# Nanobody substitutions against an FHA domain-containing protein from Chloroflexota

Target, an FHA domain-containing protein from Chloroflexota (possibly a single domain of it): MRQTISITYMSGPLDGRTLSWEVPSNSSSLTITIGRGSNVHVNIGHDQQVSRNHAHLIYEPHTDRFFLVDRKSRNYTFVGLHSERLIPEEPYPIAPNTLFRVGQTWLRLDDLSDGSSAQHASDDDD

Starting nanobody, numbered sequentially along the chain: QVQLVESGGGLVQAGGSLRLSCAASGSLSRYVSVGWYRQAPGKQRELVAAIIRGIGTTYADSVKGRFTLSRDNAKNTVYLQMNSLKPEDTAVYYCNVRGLDRYWGQGTQVTVSS

All structures and binding effects were computed, and none was tested experimentally.

## 1. R98M

In the starting design, which served as the first reference, CDR3 residue Arg98 lay against target Phe67 and Pro93 and hydrogen-bonded to the backbone of target Pro91. Replacing it with methionine was predicted to weaken binding greatly. No reliable complex was obtained. Methionine keeps a long side chain without the hydrogen bond, a combination that may have suited this site poorly, although that did not make arginine indispensable.

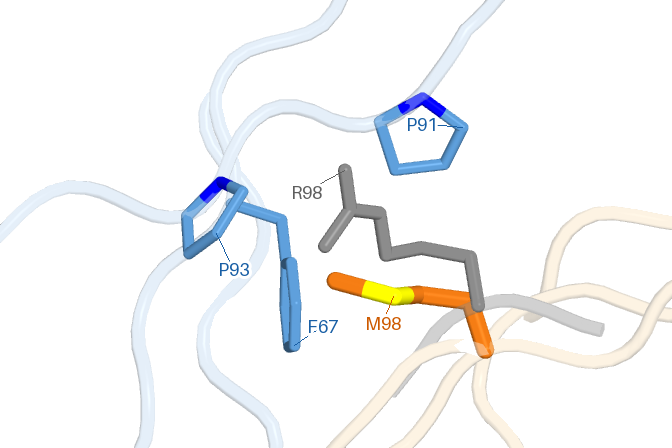
R98M beside target Phe67, Pro91 and Pro93, with the old side chain gray, the new one orange and target residues blue. Throughout, dashed lines are the polar contacts of just the one model drawn; a bond that most other predictions lack is treated as absent in the text.

## 2. S33L/I52W/R53H/R98F

Ser33 in CDR1 touched target Pro91, while in CDR2, Ile52 met target Glu89 and Pro91 and Arg53 formed a salt bridge with target Glu60. Together with the change at Arg98, these substitutions were predicted to weaken binding severely. The nanobody could not be placed with confidence. Three bulky hydrophobic groups may have crowded target Pro91, but their effects were inseparable.

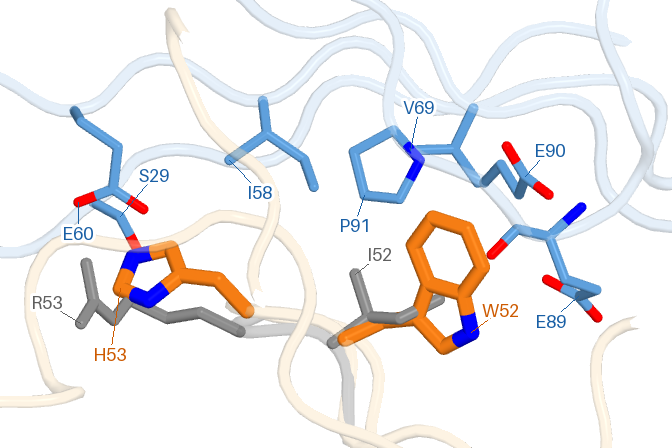
I52W and R53H overlaid on the reference pose, near target Glu60, Glu89 and Pro91.

## 3. R53P/G54R/I55M/R98I

This round altered Arg98 and three consecutive CDR2 residues: Arg53, paired with target Glu60; Gly54, which grazed target Thr31; and Ile55, which rested on target His56, Ile58, Val69 and Arg71. Binding was predicted to weaken sharply. The models offered no dependable pose. Placing a proline next to a lost glycine could have distorted the loop, though no single substitution could be blamed.

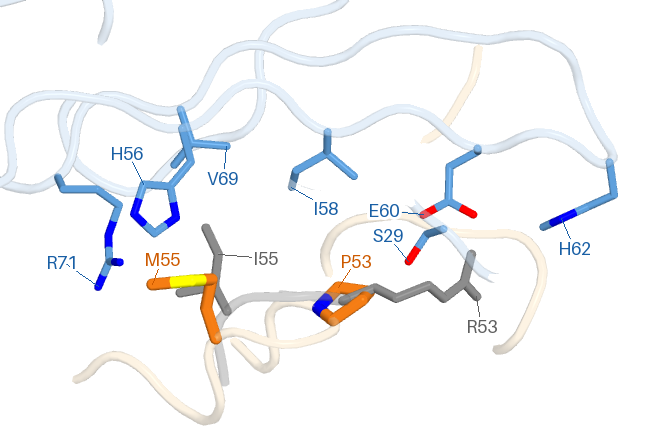
I55M and R53P overlaid on the reference pose, near target His56, Ile58, Glu60 and Val69.

## 4. V32I

Val32 in CDR1 sat against target Ile58, Phe67 and Pro91. Isoleucine here was predicted to strengthen binding, and the variant became the reference. Ile32 kept those contacts and also reached target Glu60. Binder Leu100 gained contact with target Pro93, while binder Arg53 stopped packing against Glu60 but retained its salt bridge. The extra carbon probably filled the hydrophobic patch more completely while preserving valine's β-branched shape.

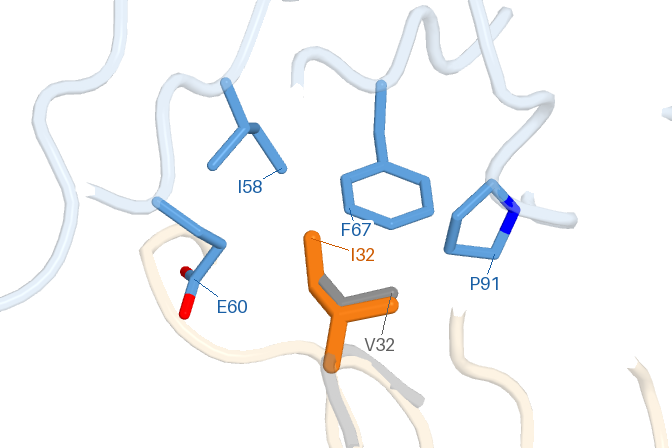
V32I with target Ile58, Glu60, Phe67 and Pro91.

## 5. S33I/I55T/R98V/G99T

In the new reference, Ser33 touched target Pro91, Ile55 covered the patch around target Val69, and Arg98 contacted target Pro91 and Pro93. Gly99 in CDR3 brushed target Phe67 and Pro93. Changing all four was predicted to weaken binding substantially. No credible arrangement emerged. Threonine at position 55 may have brought a hydroxyl onto a partly nonpolar surface, but it was not tested alone.

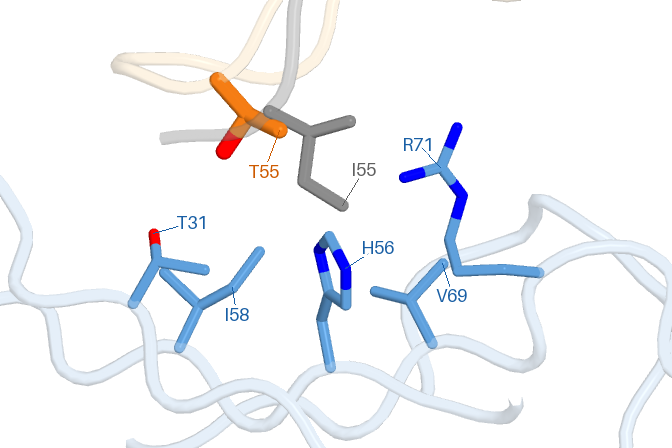
I55T overlaid on the reference pose, near target His56, Ile58, Val69 and Arg71.

## 6. I55L

Binder Ile55 lay across His56, Ile58 and Val69 on the target's strands and reached the neighboring Arg71. Its isomer, leucine, was predicted to weaken binding drastically. The pose became uncertain. Because the two residues have similar volume and hydrophobicity, the result suggested that the site favored branching close to the backbone.

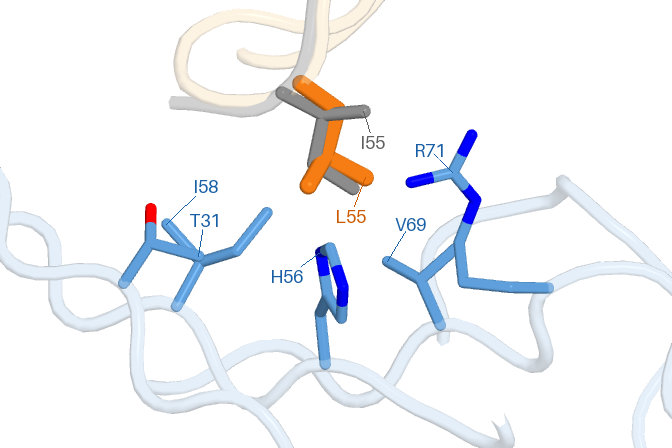
I55L with target Thr31, His56, Ile58, Val69 and Arg71.

## 7. R102E

Arg102 in CDR3 lay against Glu90, in a target loop, and formed a salt bridge with it. Reversing the charge was predicted to weaken binding markedly. The complex was no longer modeled reliably. The likely cause was the exchange of an attractive ion pair for two neighboring carboxylates.

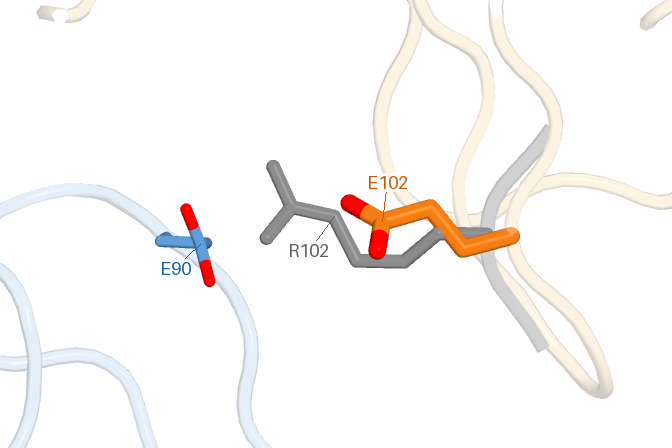
R102E overlaid on the reference pose, beside target Glu90.

## 8. S33F

Ser33 contacted only Pro91 on the target. Phenylalanine was predicted to leave binding essentially unchanged, and the reference was retained. Phe33 also rested on Pro91. Binder Arg98 gained contact with target Glu90 but lost its hydrogen bond to the Pro91 backbone, and binder Ile32 lost contact with target Glu60. Aromatic rings often pack well on proline, so a local gain may have been offset by these losses.

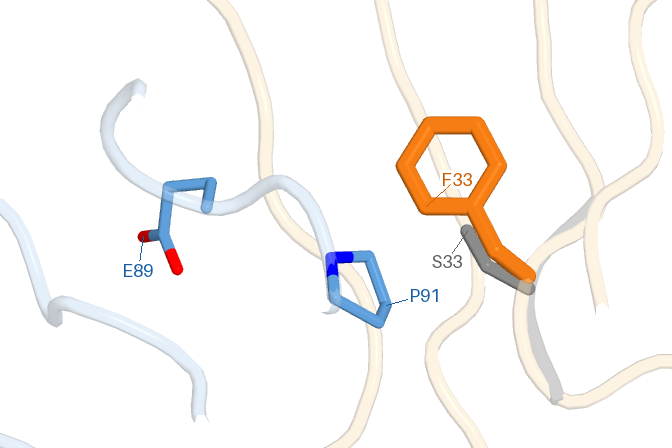
S33F with target Glu89 and Pro91.

## 9. I52M/G54L/R98K/G99S

In the reference, Ile52 lightly touched target Ile58, Val69, Glu89 and Pro91, and the Gly54 backbone hydrogen-bonded to target Thr31. Arg98 and Gly99 both lay near target Pro93. The four substitutions were predicted to weaken binding greatly.

The nanobody adopted a different pose, with Lys98 paired to target Asp15 and Leu54 against target Ser83. Met52 grazed target Ser11 and Trp106, and Ser99 grazed target Met10 and Leu99. Losing the glycine may have disfavored the original pose, but its contribution was not isolated.

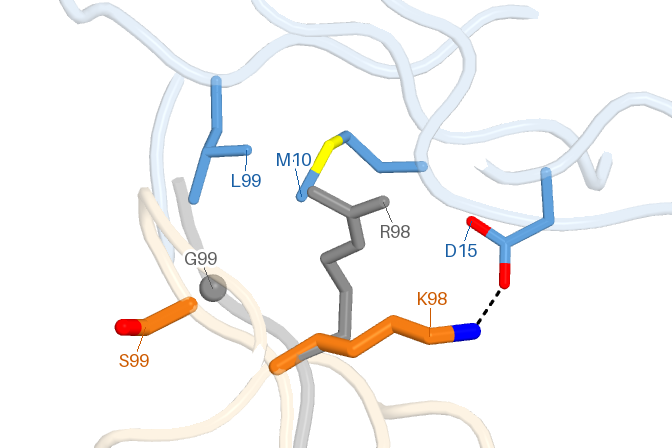
R98K and G99S with the two binders superimposed, near target Met10, Asp15 and Leu99.

## 10. S33N

Ser33, the CDR1 residue resting on target Pro91, was replaced by asparagine. The change was predicted to weaken binding severely. No pose could be trusted. Size alone was an unlikely cause, since phenylalanine had been tolerated. A polar amide may have lacked hydrogen-bond partners beside the proline, although the contacts did not settle this.

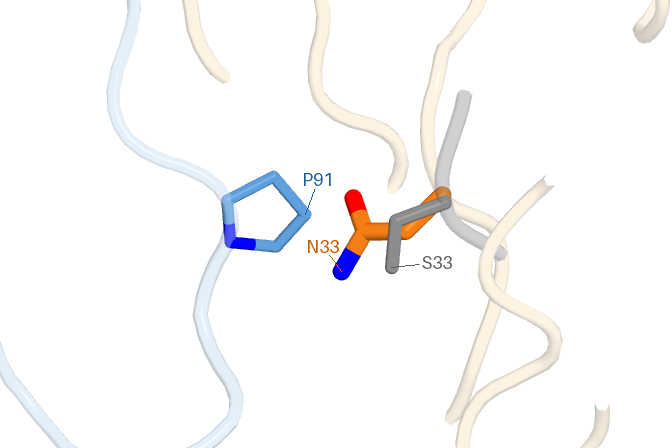
S33N beside target Pro91.

## 11. G54P

Gly54 in CDR2 made a backbone hydrogen bond to Thr31, on a target strand. With proline in its place, binding was predicted to weaken sharply. The placement of the nanobody was unresolved. Proline restricts backbone angles and has no amide hydrogen, so it probably prevented the loop from adopting the shape that glycine allowed.

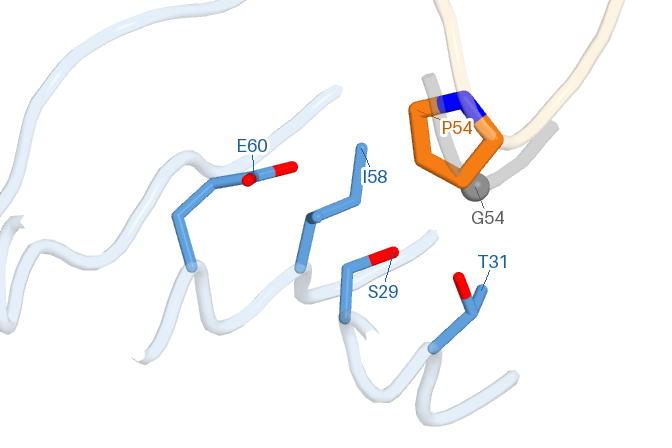
G54P with target Ser29, Thr31, Ile58 and Glu60.

## 12. R30N/Y31F/R53A/G99N

Arg30 and Tyr31 in CDR1 had no persistent target contacts. Arg53 supplied the salt bridge to target Glu60, and Gly99 skimmed target Phe67 and Pro93. This set was predicted to weaken binding substantially. It yielded no well-defined complex. The mostly peripheral contacts did not explain so large an effect, and altered loop conformations remained one possibility.

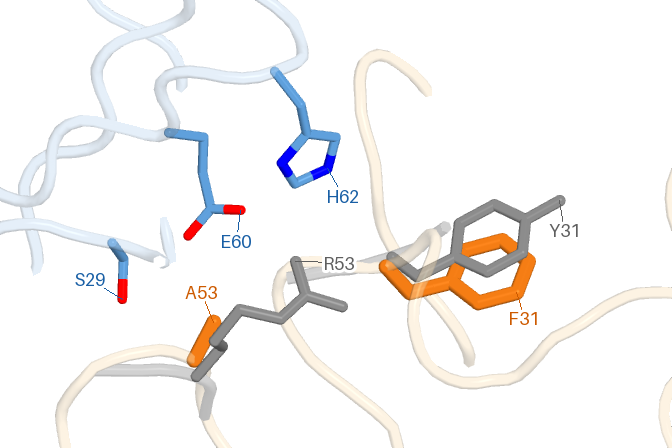
R53A and Y31F overlaid on the reference pose, near target Ser29, Glu60 and His62.

## 13. G54I

Gly54, whose backbone bonded to target Thr31, was next replaced by isoleucine. This was predicted to weaken binding drastically. The models did not settle on a reliable pose. Unlike proline, isoleucine retains an amide hydrogen, so the two results together suggested a need for glycine's flexibility or small size.

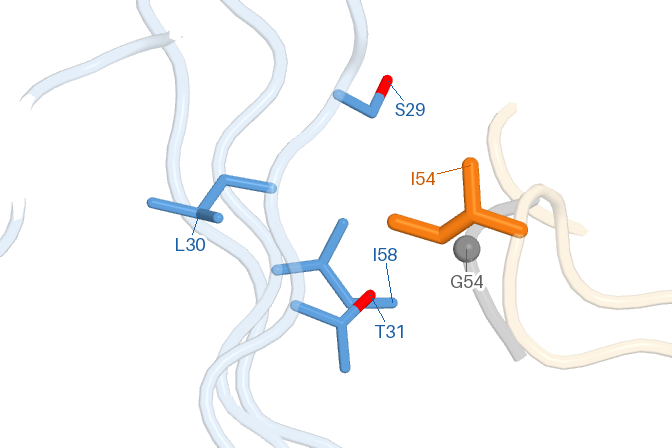
G54I with target Ser29, Leu30, Thr31 and Ile58.

## 14. S33M/I55Q/R98N/L100W

Leu100 in CDR3 lay against target Arg65 and Pro93. It was changed along with Ser33 and Arg98, both touching target Pro91, and Ile55, on the patch around target Val69. The combination was predicted to weaken binding markedly.

The nanobody shifted to another surface. Trp100 lay among target Ser11, Gly12, Pro13, His46, Asp47 and Gln104, and Met33 met target Leu81. Asn98 hydrogen-bonded to target Trp106, and Gln55 to the backbone of target Asn97. These contacts apparently did not compensate for leaving the original site.

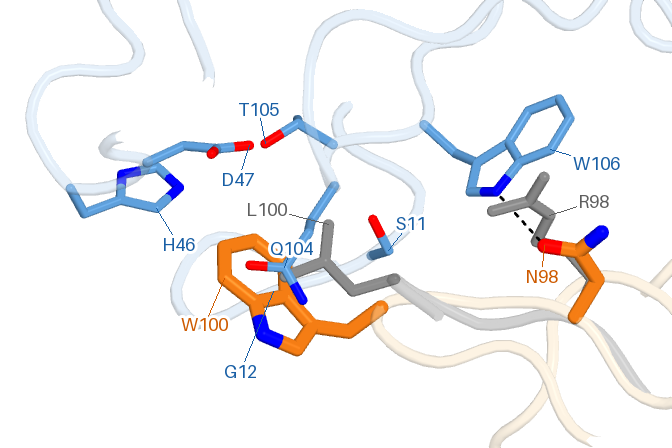
L100W and R98N with the two binders superimposed, near target Ser11, His46, Gln104 and Trp106.

## 15. I52V

Ile52 in CDR2 made glancing contacts with target Ile58, Val69, Glu89 and Pro91. Shortening it to valine was predicted to weaken binding. Val52 rested on Pro91, but binder Thr58 lost its hydrogen bond to target Glu89 and binder Leu100 lost contact with target Pro93. The smaller side chain may have let the nanobody shift, loosening contacts elsewhere.

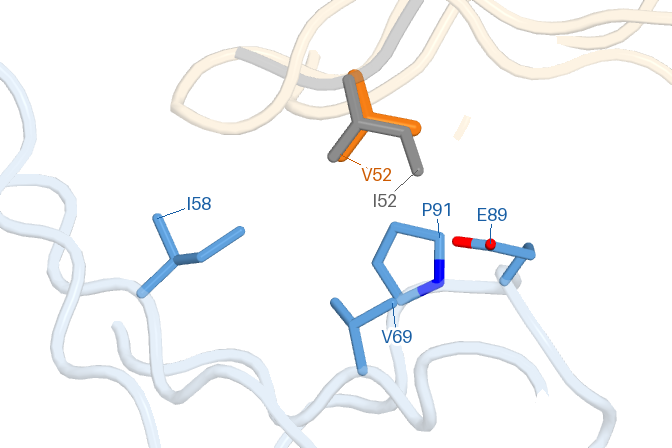
I52V with target Ile58, Val69, Glu89 and Pro91.

## 16. R53I/I55V/R98A/G99S

Arg53 paired with target Glu60, and Ile55 covered target His56, Ile58, Val69 and Arg71. Arg98 bonded to the target Pro91 backbone and touched Pro93, while Gly99 brushed target Phe67 and Pro93. Replacing all four was predicted to strengthen binding greatly, and the variant became the reference.

Ile53 only grazed target Ser29 and Ile58, Val55 kept its predecessor's contacts except Ile58, Ala98 had no persistent contact, and Ser99 touched the same residues as glycine had. The backbone hydrogen bond of binder Gly54 moved from target Thr31 to His56, and binder Ile32 lost contact with target Glu60.

Neither arginine was therefore essential in this combination. Smaller side chains at positions 55 and 98 may have let the loops seat better, but the contacts did not clearly explain the gain, and no substitution could be credited individually.

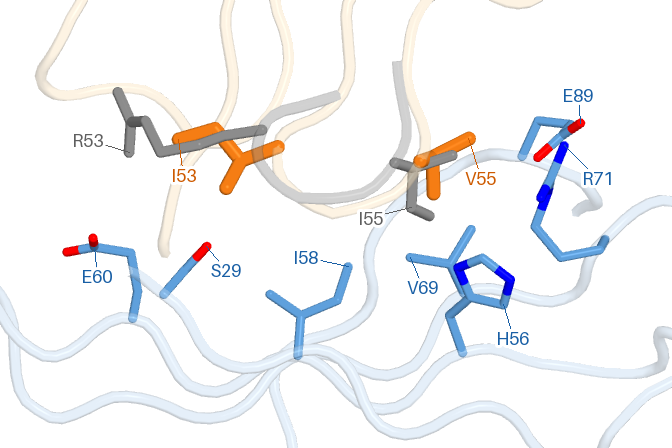
I55V and R53I with target Ser29, His56, Ile58, Glu60, Val69 and Arg71.

## Final design and target preferences

The best design, V32I/R53I/I55V/R98A/G99S, had a confidently modeled interface and was predicted to bind far more strongly than the starting nanobody.

Final sequence: QVQLVESGGGLVQAGGSLRLSCAASGSLSRYISVGWYRQAPGKQRELVAAIIIGVGTTYADSVKGRFTLSRDNAKNTVYLQMNSLKPEDTAVYYCNVASLDRYWGQGTQVTVSS

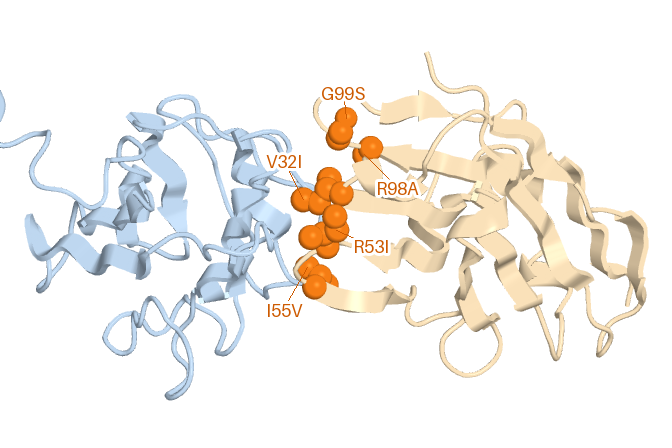
The final complex, with the target pale blue, the binder pale orange and side chains that differ from the start as orange spheres.

The predictions favored closely fitted aliphatic side chains over the target's strands and nearby prolines. Binder Ile32 covered target Ile58, Phe67 and Pro91, Ile52 met target Glu89 and Pro91, and Leu100 lay on target Arg65, Phe67 and Pro93. Position 55 suited a β-branched hydrophobic residue against target His56, Val69 and Arg71. Position 54 favored glycine, and position 33 accepted serine or phenylalanine.

Polar contacts held the target's loops. Binder Arg102 and framework Tyr37 engaged target Glu90, and binder Thr58 bonded to target Glu89. Framework Asp61 and the backbone of binder Tyr59 engaged target Lys72. Of these binder positions, only 102 was varied.

The predictions argued against Asn33, Val52, Pro54, Ile54, Leu55, Met98 and Glu102 in the binder, each unfavorable on its own. They favored Ile53, Val55, Ala98 and Ser99 as a set, added to Ile32, even though that set gave up a salt bridge and a hydrogen bond.